Methionine--tRNA ligase presents a mixed surface at this site: a short helix with exposed nonpolar side chains lies beside a strand whose backbone offers hydrogen bonds, and charged residues border both. A nanobody must cover the nonpolar area while compensating any polar groups it takes out of water. All structures and binding effects described here are computed, not measured in a laboratory.

Target sequence: MEFKPEITLKDFEKLDIRVATVLEASVVEGSDKLIRLVFDLGNGVKRQILTGMAKWYSPLDCIGKQTLILANLAPRKMMGLFSEGMLLSVGSDNNSKPILILLEDKVENGEEVH

Starting nanobody: QVQLQESGGGLVQAGGSLRLSCAASGNFDKIYEMGWYRQAPGKERELVAGITDDGKTNYADSVKGRFTISRDNAKNTVYLQMNSLKPEDTAVYYCAVVPKGYGGPRYYSTYWGQGTQVTVSS

Predicted complex (target, then binder):
């Protein structure tokens, strides 16, 4: 096992990782790999995120789940839609099911991860 | 764009059965996934069961073995057979559908029914 290069606490503090709940989920036209998710971060704040999980997860599997997103990733255009963050998951490659990171208990959306 | 007609709710004694139906109509190529959520008073809406167009199913742990989801693709209708009902199953049940368009919008939103009341008495 080879770890990534060391970072400082100041580097970690640049990451805006938030608790969010899936409000909406859709299939993406023209893609058999992407699911479109809309996350609720609380206080009317929402983020659309595209994630490559369609092989293993359906839209209804996702709605209502509370998980972790990286909220300050620069937007990416994918299949004509913008992805406004990144869903955090555990997975090794395209052939393995990505495992969602779910919270032990429900917390307020928008809570920051330290 | 997509309209949902729910039916089959009502009052039933514990141990009884009900069958919910939800028919989807409107402007779409097909329905990718159909399912049921429920919301009891004072609780958050939760997934009960879902079924994809190729027949893959997902159930909440609390209903496994008692509820069966099925669909008729020709009629764009989803069914929830609810057996061995308990008072804890009392809730408003909402149909949810995820359509797929004719190459128009990049995605369609999930559509929700108006809900049907299921009440299980002891």

Numbering is sequential along each chain, without an antibody scheme. Residues belong to the binder unless labelled as the target's. The starting design is the first lead.

## Round 1: N58→I/V98→N/G101→A

N58 in CDR2 hydrogen-bonds to target D61. In CDR3, V98 rests on target P59 and L60, and G101 grazes target E29. Compared with the current lead, the variant shows essentially no change in predicted affinity and is not adopted.

I58 trades the hydrogen bond for packing against target L60 and D61, N98 keeps only target P59, and K100 gains a salt bridge to target E29. Gains and losses may cancel.

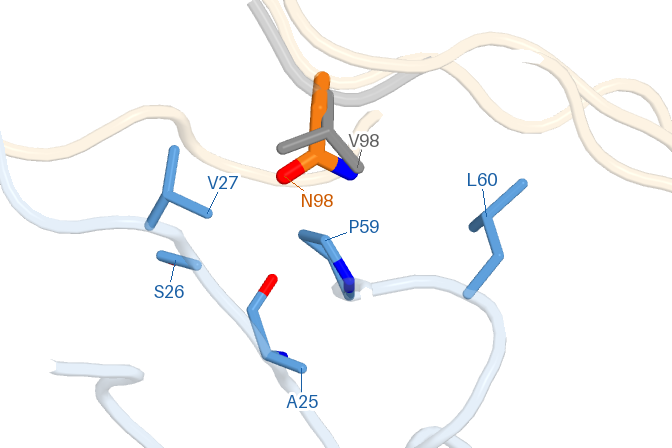
V98→N near target V27, P59 and L60, with the old side chain gray, the new one orange and target residues blue. Only one of the repeated predictions is pictured each time, with dashes for its possible hydrogen bonds; the discussion ignores those that don't recur across predictions.

## Round 2: A96→S/Y107→F

In CDR3, A96 contacts target L60, while Y107 lies against target S26, R36 and L81 and hydrogen-bonds to that arginine. With these mutations, the predicted verdict is severe impairment.

No reliable pose emerges. Adding a hydroxyl beside the leucine or removing one beside the arginine could each be costly.

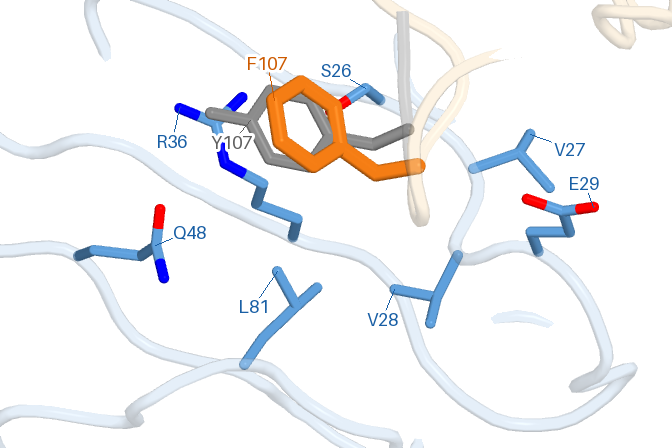
Y107→F with target S26, R36 and L81.

## Round 3: N58→D/G101→F/G103→S

N58 bonds to target D61, and both CDR3 glycines skim target E29. Set against the current lead, this variant is predicted to bind far more weakly.

Its placement is uncertain. D58 could repel target D61, and replacing two glycines could strain the loop.

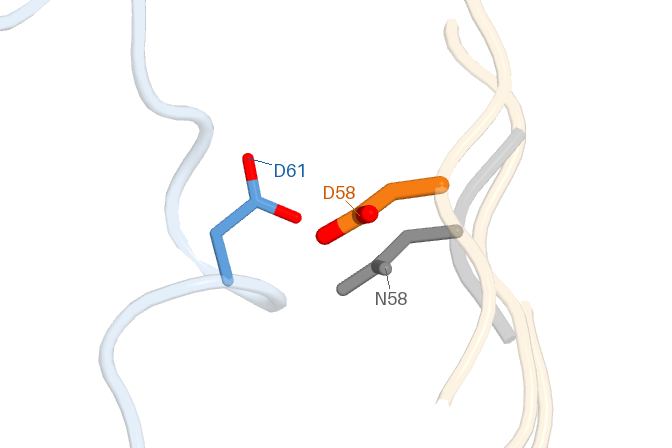
N58→D with target D61.

## Round 4: Y32→G/S109→L

Y32 in CDR1 covers target V27 and P59; S109 in CDR3 only brushes target E24 and S26. The variant is expected to lose much of its affinity.

The model finds no dependable pose. Glycine would remove the aromatic cover, although L109 may share responsibility.

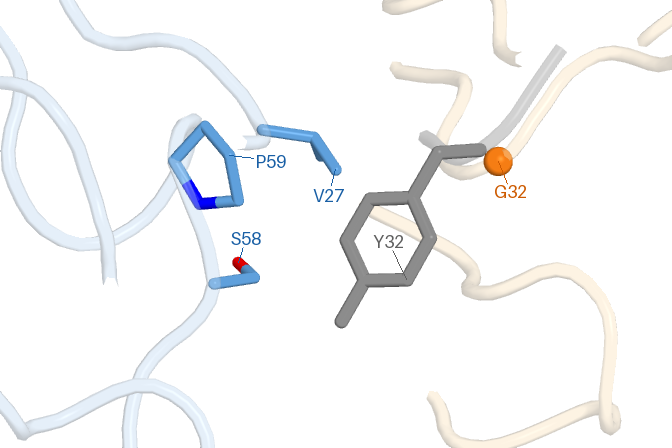
Y32→G with target V27, S58 and P59.

## Round 5: T52→I

T52 in CDR2 makes marginal contact with target S58. With isoleucine here, predicted affinity rises, and the variant becomes the current lead.

I52 remains a marginal contact, and Y108 loses its backbone hydrogen bond to target S26. The contacts do not explain the gain.

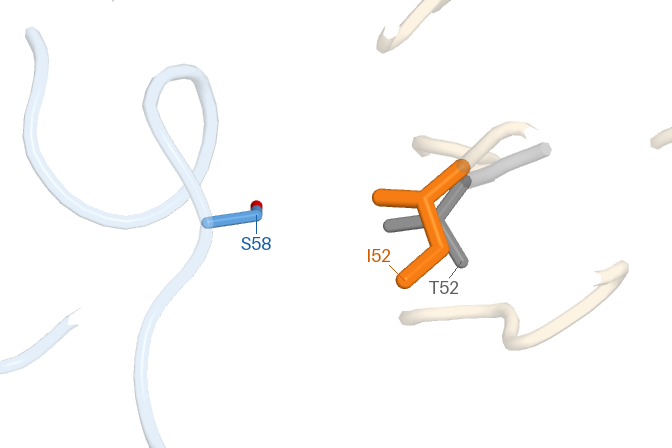
T52→I with target S58.

## Round 6: R106→K/T110→I

In CDR3, R106 pairs its backbone with that of target E29, bonds to the backbone of target M79, and rests on target M79 and L81. T110 bonds to the backbone of target A25 and touches target I63. The pair is predicted to strengthen binding and is carried forward.

K106 keeps both hydrogen bonds and the contact with target L81. I110 gives up its hydrogen bond but packs against target A25, L60 and I63, while Y108 regains its bond to target S26. Broader nonpolar packing is a plausible cause, though neither mutation is tested alone.

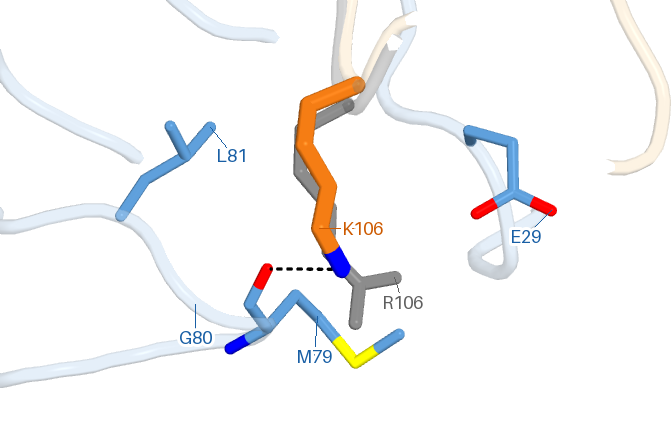
R106→K with target E29, M79 and L81.

## Round 7: I52→T

This reversion replaces I52, which grazes target S58. Relative to the current lead, the variant shows a loss of predicted affinity.

T52 is equally peripheral, and I110 loses contact with target A25. Isoleucine is thus favored in two backgrounds, for reasons that remain unclear.

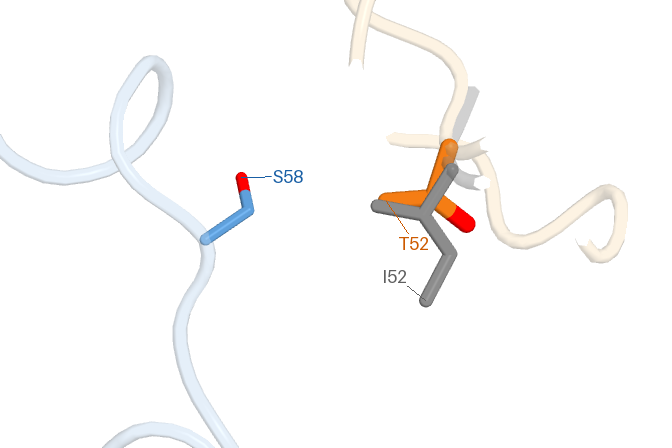
I52→T with target S58.

## Round 8: P99→V

P99 in CDR3 lightly touches target V27. If valine is introduced, the computed result is impaired binding.

V99 has no persistent target contact. K100 gains a salt bridge to target E29 and Y108 a backbone bond to target V27, while K106 loses target M79 and L81. The loop appears to shift, perhaps unfavorably with a β-branched residue here.

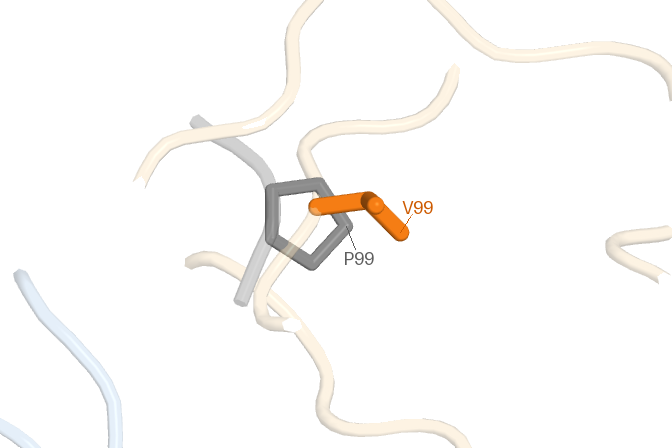
P99→V, with no target residue near enough to draw.

## Round 9: D53→N/P99→A/I110→V

D53 in CDR2 has no stable contact, P99 grazes target V27, and I110 packs against target A25, L60 and I63. The variant is predicted to bind more weakly than the current lead.

N53 and A99 stay clear of the target, and K100 again pairs with target E29. The shorter V110 retains only target I63, which framework Y37 no longer touches. Thinner packing may contribute to the loss.

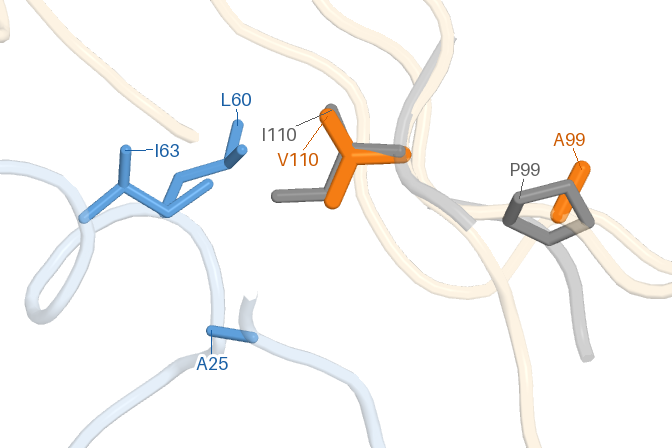
I110→V and P99→A with target A25, L60 and I63.

## Round 10: Y107→N

Y107 spans target S26, R36 and L81 and hydrogen-bonds to the arginine. The variant is expected to lose affinity.

N107 makes no lasting contact, and K106 loses both hydrogen bonds, although Y102 now reaches target L81. The large ring probably helps anchor this stretch of CDR3.

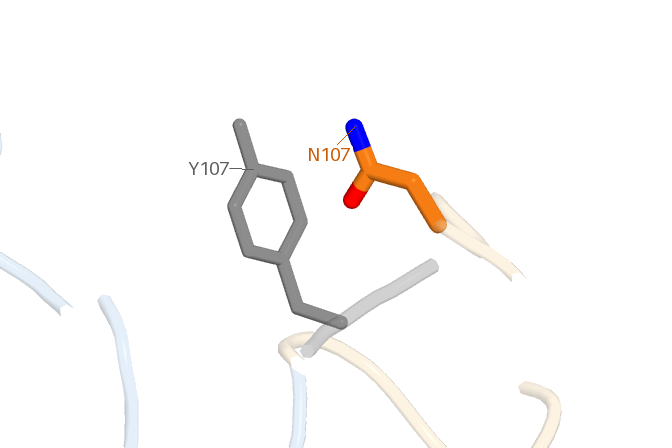
Y107→N, with the old binder laid onto the new pose and no target residue near enough to draw.

## Round 11: E33→F

E33 in CDR1 hydrogen-bonds to target S58 and the backbone of target L60, and packs against that leucine, but lies near the like charge of target D61. With phenylalanine, modelled affinity falls sharply.

No credible pose is found. The ring cannot replace those hydrogen bonds and may crowd the helix, which probably outweighs any relief from repulsion.

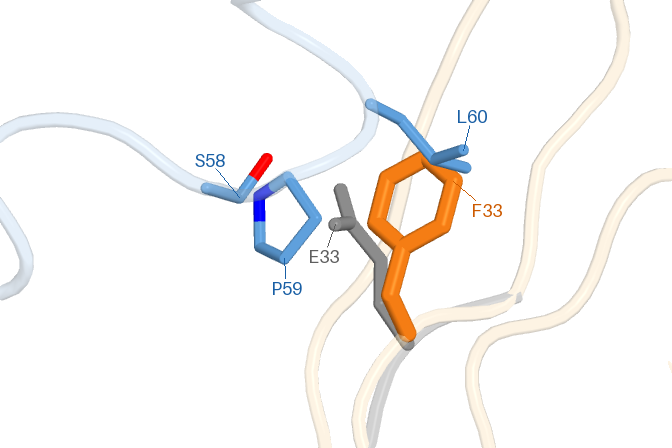
E33→F, laid onto the earlier design's pose, with target S58, P59 and L60.

## Round 12: N58→K/Y107→L

N58 bonds to target D61, and Y107 sits against target S26, R36 and L81. These mutations are predicted to weaken binding greatly.

K58 forms a salt bridge with target D61 and a hydrogen bond to target S58. L107 keeps the tyrosine's packing partners but cannot bond to target R36, and K106 loses target M79 and L81. A weaker CDR3 anchor may outweigh the new charge pair, but the effects are not separated.

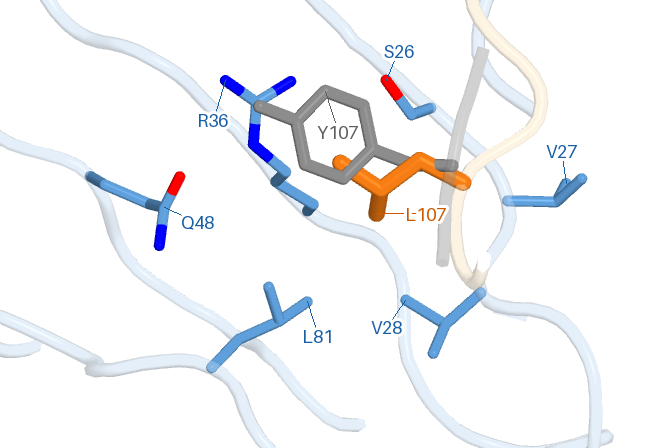
Y107→L with target S26, R36 and L81.

## Round 13: Y32→V/K106→V/Y108→Q

Y32 covers target V27 and P59, K106 engages target E29, M79 and L81, and Y108 in CDR3 makes a backbone bond to target S26. Against the current lead, the variant shows a large loss of predicted affinity.

V32 no longer reaches target P59, V106 lacks the bond to target M79, and Q108 only skims target S26. Framework L47 also leaves target L60. These losses probably accumulate.

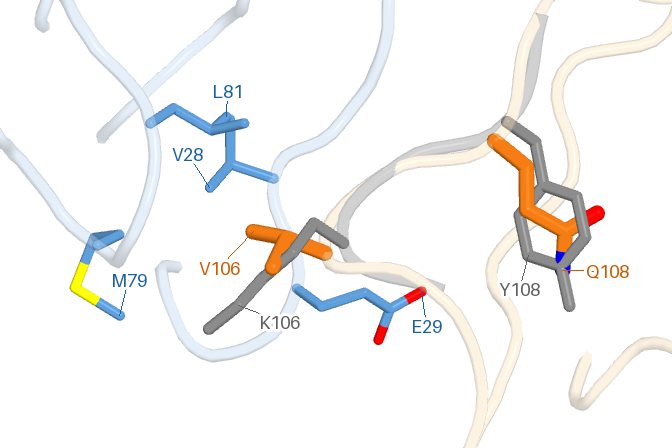
K106→V and Y108→Q with target V28, E29, M79 and L81.

## Round 14: G104→L/I110→N

G104 in CDR3 has no regular target contact, whereas I110 meets target A25, L60 and I63. With both replaced, the predicted verdict is little change, and the current lead stays.

L104 remains off the target. N110 exchanges packing for a hydrogen bond to the backbone of target A25, as threonine once made. That bond may compensate, suggesting that this position tolerates a neutral polar residue.

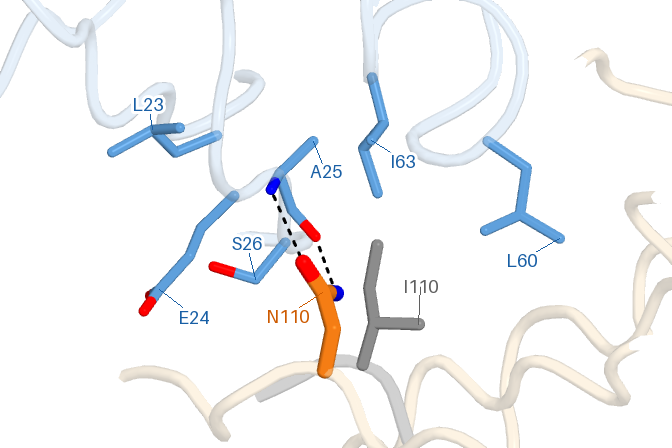
I110→N with target A25, L60 and I63.

## Round 15: K56→R/P99→A/G101→L

K56 in CDR2, P99 and G101 lightly touch target K55, V27 and E29, respectively. The variant is predicted to bind more tightly and becomes the current lead.

R56 hydrogen-bonds to the backbone of target K55, while A99 and L101 make no sustained contact. K100 pairs with target E29, though D29 also approaches that like charge. K106 loses target M79 and L81, and Y108 its bond to target S26. The salt bridge also appears in unimproved variants, so the arginine's bond may matter, but no mutation is isolated.

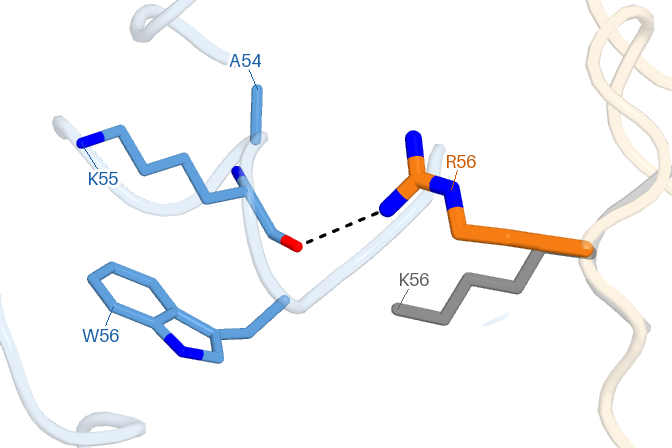
K56→R with target A54, K55 and W56.

## Round 16: Y32→F/I110→D

Y32 rests on target V27 and P59, and I110 now packs against target P59, L60 and I63. The variant is expected to suffer a steep loss of affinity.

No trustworthy pose results. Phenylalanine preserves the ring, so burying a charged D110 against nonpolar residues is the likelier, though unproven, cause.

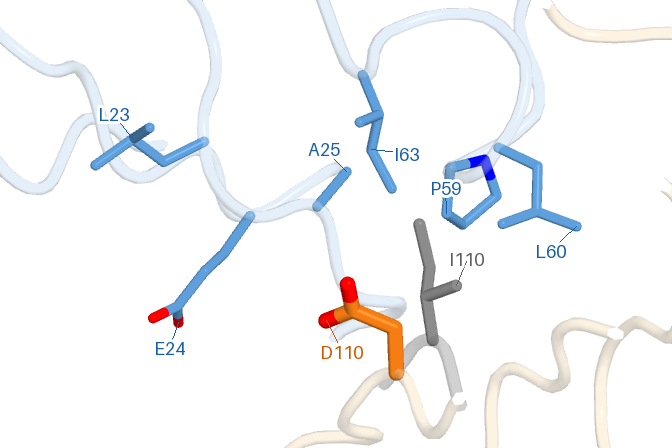
I110→D with target A25, P59, L60 and I63.

## Round 17: S109→M

S109 brushes target A25 and S26. With methionine here, predicted affinity drops steeply.

M109 only grazes target E24, S26 and R36. Y108 regains its bond to target S26 but loses packing with target E29. Extra bulk may disturb the loop, although the contacts do not account for so large a loss.

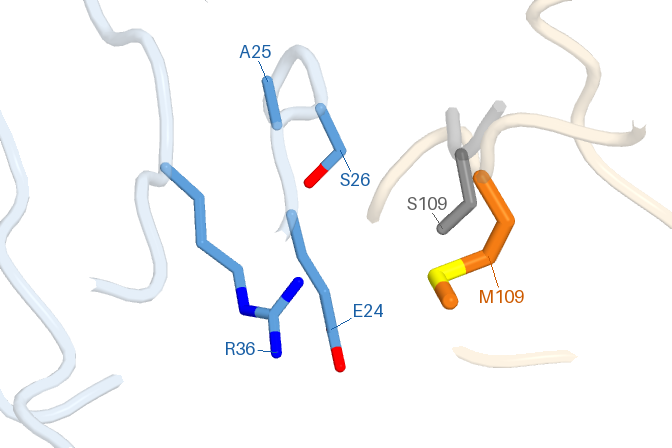
S109→M with target E24, A25, S26 and R36.

## What the predictions favor

The best design comes from round 15 and carries T52→I/K56→R/P99→A/G101→L/R106→K/T110→I. It has a confidently modelled interface and is predicted to bind far better than the start.

Final nanobody: QVQLQESGGGLVQAGGSLRLSCAASGNFDKIYEMGWYRQAPGKERELVAGIIDDGRTNYADSVKGRFTISRDNAKNTVYLQMNSLKPEDTAVYYCAVVAKLYGGPKYYSIYWGQGTQVTVSS

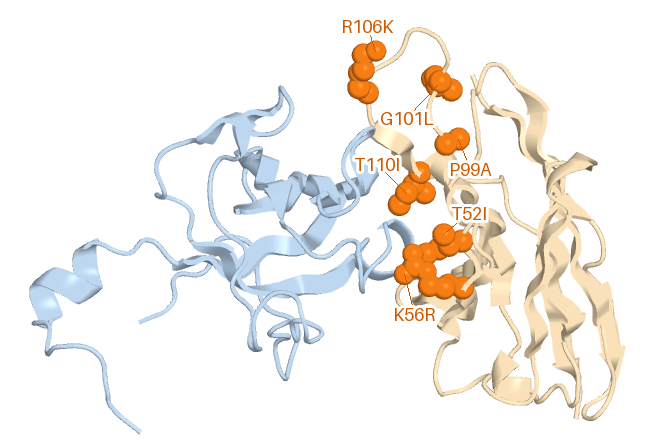
The final complex, with the target pale blue, the binder pale orange and side chains that differ from the start as orange spheres.

The predictions favor nonpolar cover over target V27, P59, L60 and I63, supplied by Y32, Y37, L47, A96, V98, I110 and W112. Position 110 suits isoleucine and may tolerate a neutral hydrogen-bonding residue. Beside this patch, E33 and Y37 satisfy the backbone of target L60, and N58 bonds to target D61.

Along the strand, tyrosine is preferred at 107, against target S26, R36 and L81, flanked by backbone bonds from K106 and Y108 to target E29 and V27. At the rim, isoleucine is favored at 52. The best design also has R56 bonding to the backbone of target K55, and salt bridges from K100 to target E29 and from E44 to target K106, whose individual values are untested.

The clearest substitutions to avoid are phenylalanine at 33, valine at 99, asparagine at 107 and methionine at 109. Evidence from combined mutations also argues against small residues at 32 and acidic ones at 58 or 110.